# Mutating a nanobody against an Anaerolineales SDR oxidoreductase

The target was an SDR family NAD(P)-dependent oxidoreductase from an Anaerolineales bacterium, possibly just one domain of it. The site spanned helices, a strand and nearby loops.

Target sequence: MINRKHLQGKVVVLISSGQAGSELAVFMAQQGADVALAYERDWRQTAVKTKQQVQALGQRCLLIGTATIDPDITNQIIEYAITIFGKMDAFIDLRVAD

Starting nanobody: QVQLVESGGGLVQPGGSLRLSCAASGFTFDDSIMYWVRQAPGKGPEWLSHMVVYNGNTKYTDSVKGRFTISRDNAKNTLYLQMNSLKPDDTAVYYCVALVFEPGLEYYWGQGTQVTVSS

Structure prediction before any mutation:
Amino acid sequence: MINRKHLQGKVVVLISSGQAGSELAVFMAQQGADVALAYERDWRQTAVKTKQQVQALGQRCLLIGTATIDPDITNQIIEYAITIFGKMDAFIDLRVAD
Amino acid sequence: QVQLVESGGGLVQPGGSLRLSCAASGFTFDDSIMYWVRQAPGKGPEWLSHMVVYNGNTKYTDSVKGRFTISRDNAKNTLYLQMNSLKPDDTAVYYCVALVFEPGLEYYWGQGTQVTVSS
């Protein structure tokens, strides 16, 4: 089917503290999205692996690493992602969903 | 580790041209925002121009717009500043600055290169 391209040309900004963020990033890249993935320091190894997976799918993955992510840094992440990609179509903070 | 090394500064007469280079290493150049910043004696820093390296988009401050051109060579991880129609007021130390997003969101500064515009 053609549903794998629902996100073609879209930019998704994700804040992740774990494996769920990795899985969502890969899933969205499979649908054609470019991804900005922000992570807290302890999750760098997972984020780097996720970037490799997104790149293998032919999509761009911008990693943004910080020690911790508070609301002010969250706003900076969104602004920088928009600056780099020119837009943001979705923003998902997986830390607060738990 | 992030390194930025500027070169190409020197003494030039008014109306002259110089091309500055900034060799970058230790980060993903394509994922950065690169800047040229200058600091004249006794003044605060002036942020002249930036480039979003991913897509090549640029902006310039009014004092250099039309005279200075920021560019890059991604194959060489190098940022450039072409400076034309130089004036004595352009005399300053010129710094290459990178906003790097990974492994930590931070600004990194080069050592600077001196540009002197004098008769």
């Amino acid at each position: 089917m053609i549903n794998r391209k629902h996100l073609q040309g879209k930019v998704v900004v994700l804040i992740s503290s774990g494996q769920a963020g990795s899985e969502l990033a890969v899933f969205m890249a499979q649908q054609g999205a470019d991804v900005a993935l922000a992570y807290e320091r302890d999750w760098r190894q997972t984020a780097v692996k996720t970037k490799q997976q997104v790149q293998a799918l032919g999509q761009r993955c911008l990693l943004i690493g910080t020690a911790t992510i508070d609301p002010d840094i969250t706003n900076q992440i969104i602004e920088y992602a928009i600056t780099i990609f020119g837009k943001m179509d979705a923003f998902i903070d997986l830390r607060v969903a738990d | 580790q992030v390194q930025l090394v500027e070169s190409g500064g020197g003494l030039v007469q008014p109306g002259g041209s110089l091309r500055l280079s900034c060799a970058a290493s230790g980060f993903t150049f394509d994922d950065s925002i690169m800047y040229w910043v200058r600091q004249a004696p006794g003044k605060g820093p002036e942020w002249l121009s930036h480039m979003v390296v991913y897509n090549g988009n640029t902006k310039y401050t009014d004092s250099v717009k039309g005279r200075f051109t920021i560019s890059r060579d991604n194959a060489k991880n190098t940022l450039y500043l072409q400076m034309n129609s130089l004036k004595p007021d352009d005399t300053a130390v010129y710094y290459c600055v990178a906003l790097v997003f990974e492994p930590g969101l931070e600004y990194y500064w080069g050592q600077g290169t001196q540009v002197t515009v004098s008769s």

Every structure and binding outcome here was computed, and none was measured. Numbering runs sequentially along each chain, with no antibody scheme.

The site included the target's C61 to T66 strand, a helix bearing Y80 and I84, and the basic residues R44, K51 and R60. Each variant was made from, and compared with, the best design so far, called the reference. All mutations were in the nanobody.

## N55V + L99I

N55 in CDR2 grazed target T83 and I84, while L99 in CDR3 rested on target Y80. Relative to the reference, the pair weakened the predicted association. No reliable pose emerged, so contacts could not explain the loss or assign it to either mutation.

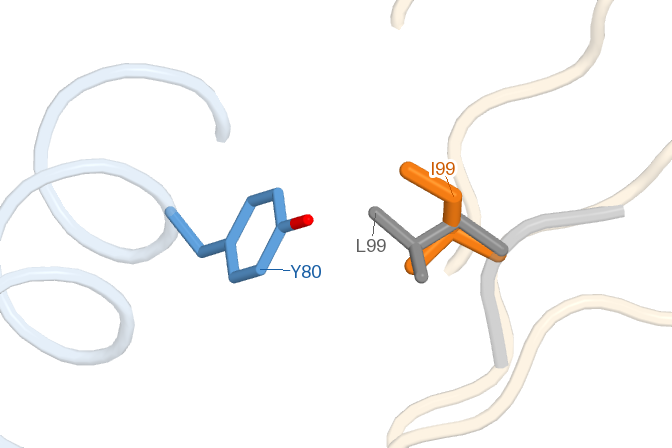
L99I beside target Y80, with the old side chain gray, the new one orange and target residues blue. In every panel, a dashed line is a polar contact in that particular model; a bond that most other predictions lack is treated as absent in the text.

## N55S

Here N55, at the edge of target T83 and I84, was changed alone. The result for modelled binding was rough parity with the reference, which was retained. Serine made no steady contact, suggesting that this position contributed little at that stage.

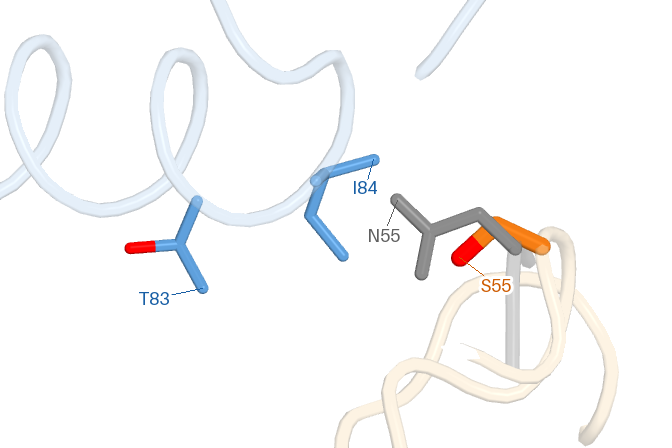
N55S beside target T83 and I84.

## P103W

P103 in CDR3 lay against target R44. P103W greatly strengthened predicted binding and became the reference.

Tryptophan kept the R44 contact and added a backbone hydrogen bond to target G65, although binder F101 lost target L62 and binder E102 lost target Y39. Proline has no backbone NH and restricts a loop's shape, so replacing it probably helped CDR3 pair with the target strand. A broad indole ring also suits packing against arginine.

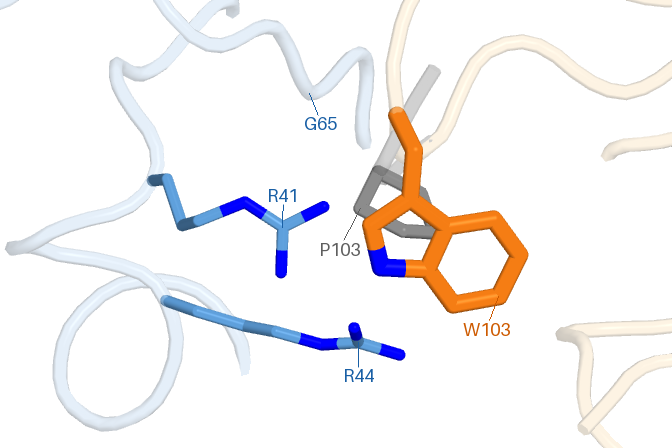
P103W with target R41, R44 and G65, the old binder laid onto the new pose.

## Y54I + G104E

Y54 in CDR2 touched target R60 and I84, and G104 in CDR3 shared a backbone hydrogen bond with target G65. With both mutations, the target was expected to be held more tightly, and both were carried forward.

I54 contacted target R60, L62 and F85 and hydrogen-bonded to R60 through its backbone, while E104 had no steady partner. Elsewhere, binder D30 gained packing against target K51, and W103 against target T66. Isoleucine may have fitted this largely nonpolar patch better, but neither mutation was tested alone.

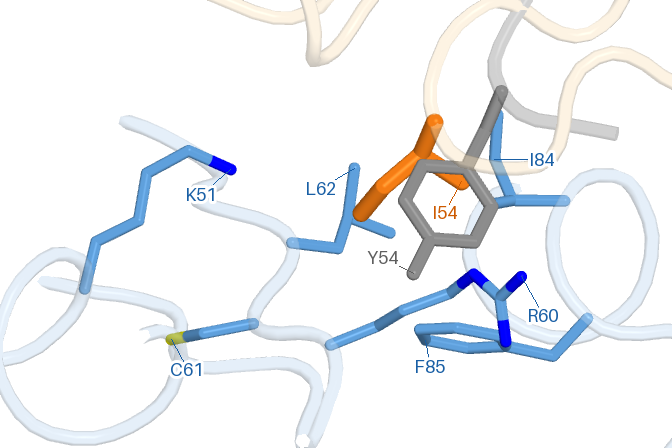
Y54I among target R60, C61, L62, I84 and F85.

## T28A

T28 in CDR1 only brushed target R44. T28A did not appreciably alter the predicted association and was not kept. Alanine had no lasting contact, consistent with a peripheral position.

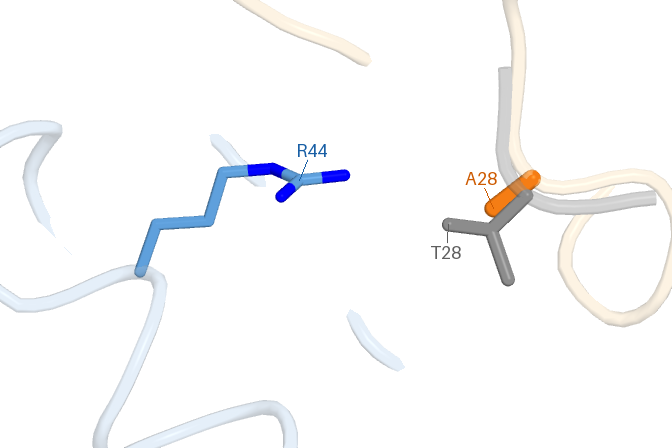
T28A near target R44.

## V52M

V52 in CDR2 sat against target I84. Computed binding showed a large loss relative to the reference. The pose shifted and methionine found no steady contact, so its longer side chain probably could not fit where valine had.

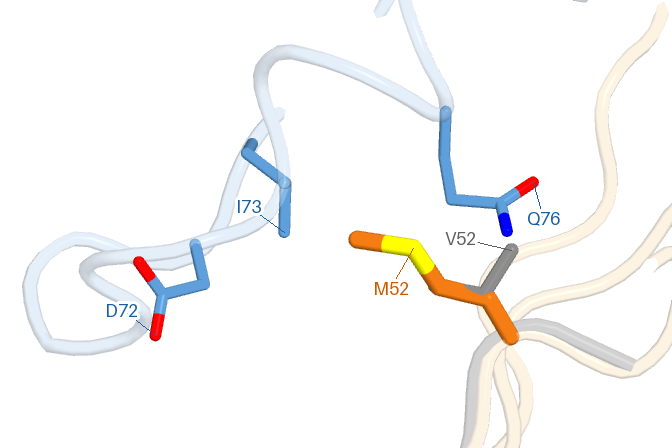
V52M with target D72, I73 and Q76, the old binder laid onto the new pose.

## I33V + F101K

I33 in CDR1 touched target I84. F101 in CDR3 nestled among target I64, Q76, I77 and Y80, with its backbone bonded to G65. The pair sharply weakened predicted binding and left no dependable pose. Putting a charge into a mostly hydrophobic patch was a plausible cause, though trimming I33 may also have mattered.

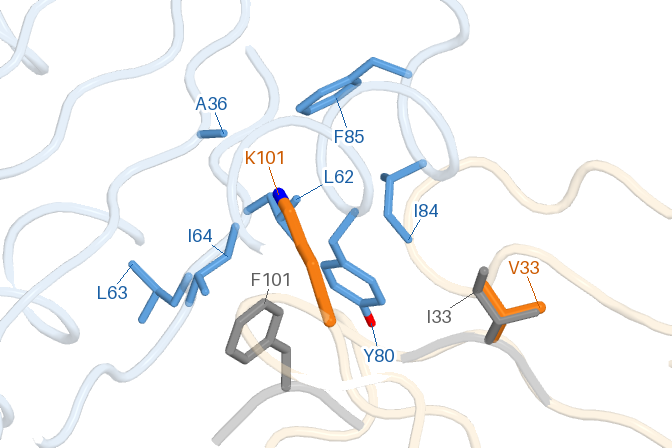
I33V + F101K laid onto the earlier pose, with target L62, I64, Y80 and I84.

## L99D + F101A

L99 met target Y80 through packing and a backbone hydrogen bond, and F101 covered the patch between target I64 and Y80. With these mutations, the modelled hold on the target was far weaker. The complex could not be placed confidently. Removing two hydrophobic side chains, and adding a charge, probably undermined the packing around Y80.

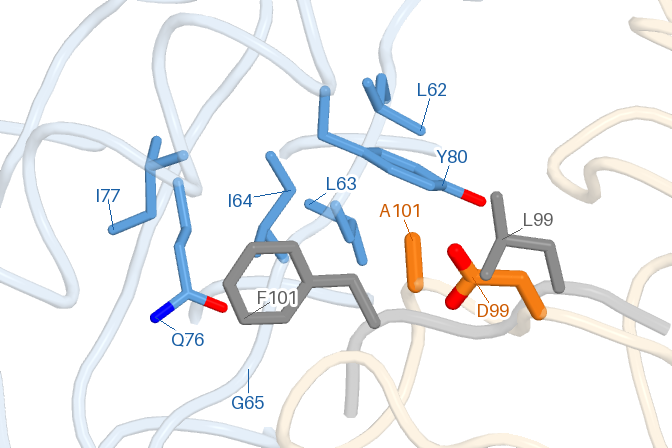
L99D + F101A with target I64, G65, Q76, I77 and Y80.

## L105F

L105 in CDR3 also leaned on target Y80. Compared with the reference, L105F weakened the computed association. Phenylalanine kept Y80 and reached target Q76 too, so the contacts alone did not explain the loss. The rigid ring may have been harder to accommodate.

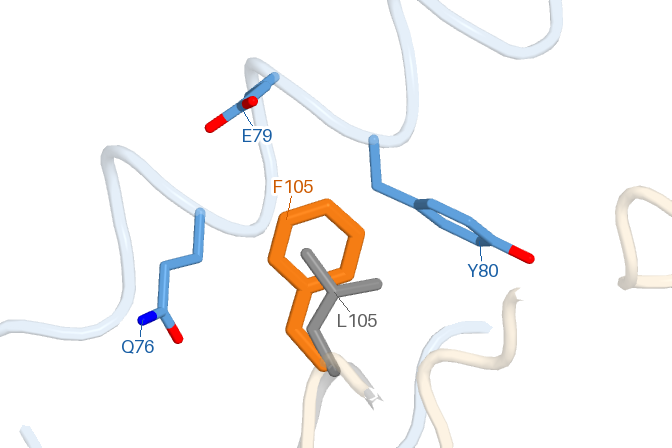
L105F beside target Q76, E79 and Y80.

## S32L + L105M

S32 in CDR1 skimmed target Y80 and I84, and L105 lay on Y80. The predicted result was a large loss of binding.

L32 scarcely reached I84, while M105 contacted target I64 and Y80. Binder I33 gained target T83, but D30 lost its packing against target K51, D31 its packing against target L63, and I54 its hydrogen bond to target R60. Extra bulk at position 32 may have disturbed CDR1 and CDR2, though this variant could not separate the two mutations.

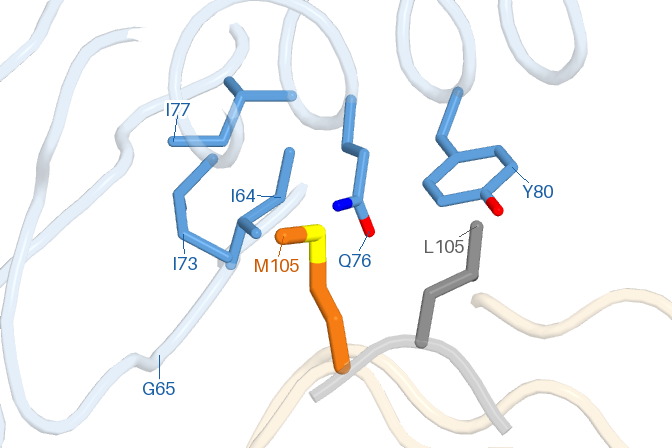
L105M with target I64, Q76, I77 and Y80.

## D30Q + D31Y

Both CDR1 aspartates formed salt bridges with target K51. D31 also touched target L62 and L63, and hydrogen-bonded to the L63 backbone and, through its own backbone, to target Y80. The mutations greatly weakened modelled binding, and no trustworthy pose remained. Losing both negative charges beside K51 was a likely contributor.

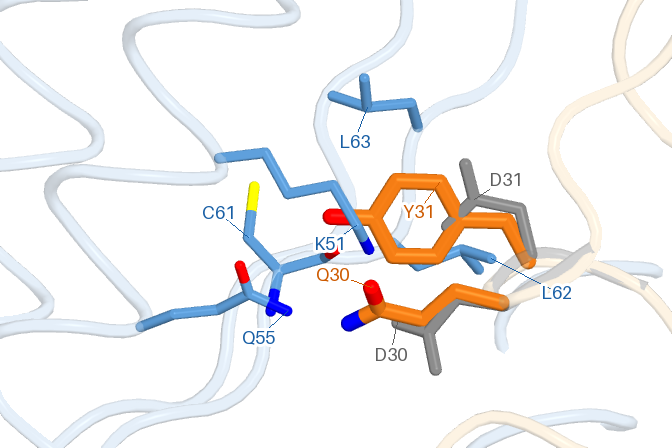
D30Q + D31Y laid onto the earlier pose, with target K51, Q55, L62 and L63.

## V52T

V52 still rested on target I84. With V52T, the target was predicted to be held more tightly, and this became the reference.

Threonine kept the I84 contact, and binder I33 gained one with target Y80. Unlike methionine, threonine preserves valine's small, branched shape, which probably maintained the fit. Its hydroxyl showed no hydrogen bond to the target, so the benefit may have been indirect.

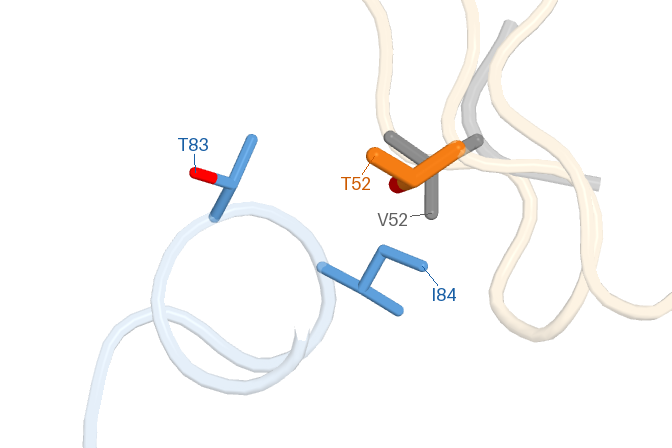
V52T beside target T83 and I84.

## W103K

W103 now spread across target Y39, R41, R44, G65 and T66, with backbone hydrogen bonds to G65 and A67. Relative to the reference, W103K severely weakened the predicted association. No convincing pose was found. Lysine has a backbone NH too, so the likelier problems were the missing ring and a positive charge beside two arginines.

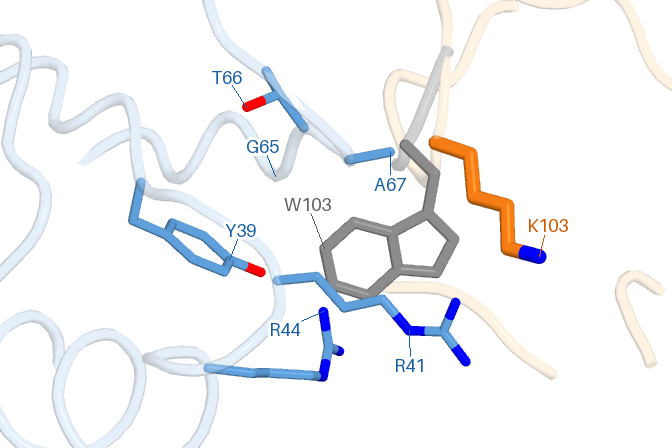
W103K among target Y39, R41, R44, G65, T66 and A67.

## L105M

L105, still against target Y80, was changed alone this time. Computed binding came out about level with the reference, and leucine stayed. Methionine touched target Q76 and Y80, while binder I33 lost Y80. This tolerance pointed to S32L as the main problem in S32L + L105M, although the reference had since changed.

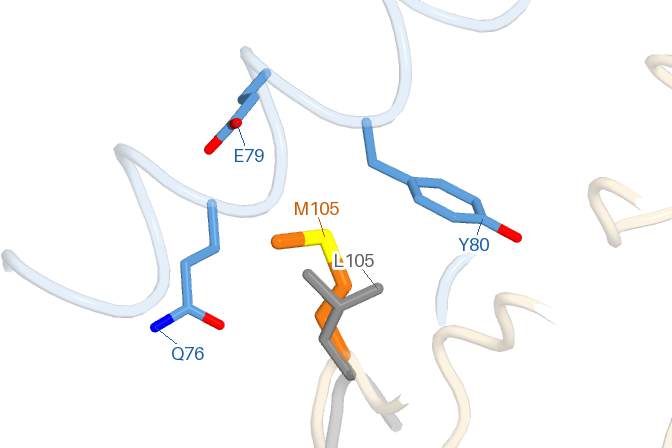
L105M beside target Q76, E79 and Y80.

## D31G

D31 linked target K51, L62, L63 and Y80. D31G greatly weakened predicted binding.

Glycine kept only the backbone hydrogen bond to Y80. Binder I33 also lost Y80, and W103 lost target R44. New contacts from binder D30 to target Q55 and from I54 to target I84 did not compensate. The aspartate probably anchored CDR1 by pairing with both K51 and the strand backbone.

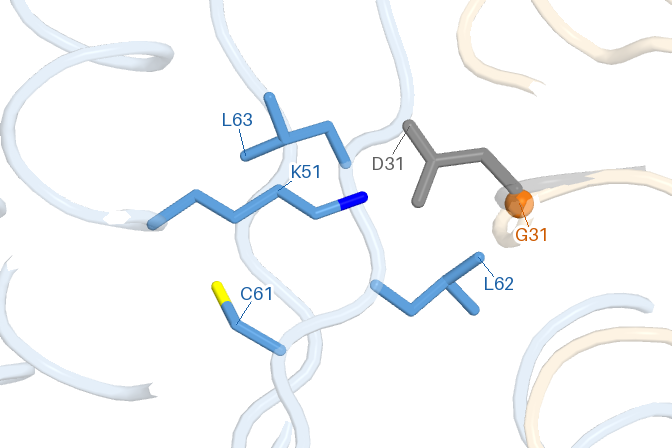
D31G with target K51, C61, L62 and L63.

## D31W + I33F

D31 held its salt bridge to target K51, and I33 lay across target Y80, T83 and I84. With both made aromatic, the expected hold on the target was far weaker. There was no reliable pose to inspect. Losing the aspartate might have sufficed, as D31G suggested, and crowding could have added to it.

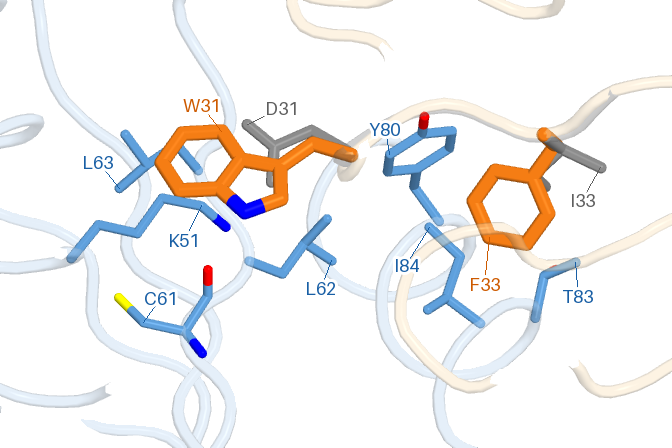
D31W + I33F laid onto the earlier pose, with target K51, L62, L63, Y80, T83 and I84.

## T52V + F101L

T52 touched target I84, while F101 contacted target I64, T66, Q76, I77 and Y80 and paired with the G65 backbone. Against the reference, the pair greatly weakened the modelled association, leaving the pose uncertain. T52V undid an earlier gain, but the size of the loss suggested that leucine, although hydrophobic, was also a poor substitute for the ring.

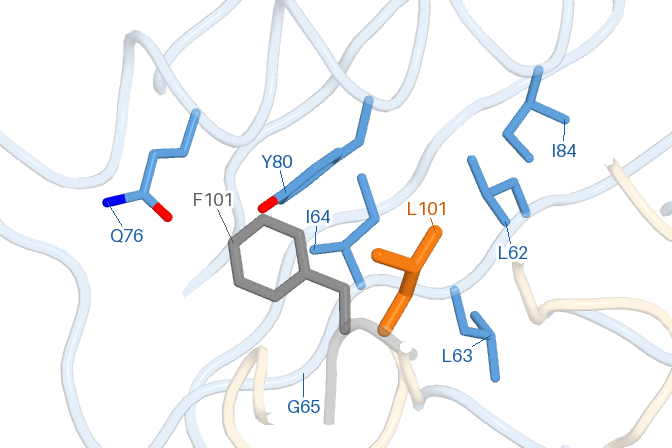
F101L with target I64, G65, Q76 and Y80.

## What this target wants from a binder

The best design carried V52T + Y54I + P103W + G104E. It was predicted to bind far better than the starting nanobody, with a confidently modelled interface.

Final nanobody: QVQLVESGGGLVQPGGSLRLSCAASGFTFDDSIMYWVRQAPGKGPEWLSHMTVINGNTKYTDSVKGRFTISRDNAKNTLYLQMNSLKPDDTAVYYCVALVFEWELEYYWGQGTQVTVSS

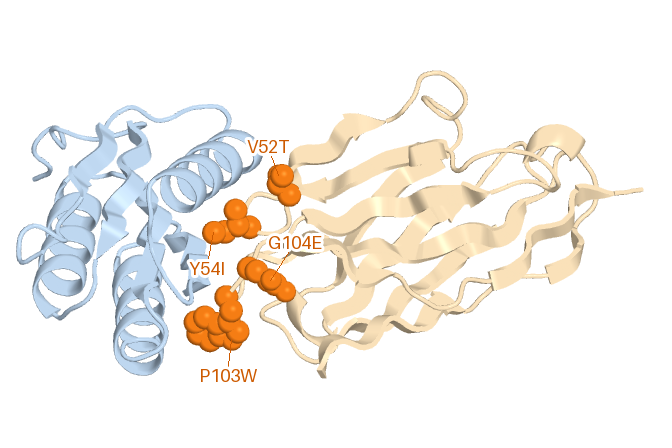
The final complex, with the target pale blue, the binder pale orange and the mutated side chains as orange spheres.

The predictions favored a CDR3 that paired its backbone with target G65 and A67 and presented two aromatic rings. W103 lay against target Y39, R41 and R44, and F101 sat between the strand and the helix. Aliphatic side chains at binder positions 33, 99 and 105 surrounded target Y80, with methionine tolerated at 105.

They also favored aspartate at binder position 31, alongside D30, facing target K51, and a small branched residue at 52 against target I84, with threonine the best of those tried. I54 covered target R60, L62 and F85, though its benefit was seen only together with G104E. Binder positions 28 and 55 tolerated smaller residues.

The predictions argued against removing D31, placing lysine at 103, lengthening residue 52 or putting phenylalanine at 105. Replacing F101 or enlarging S32 also looked costly, although that evidence came from paired mutations.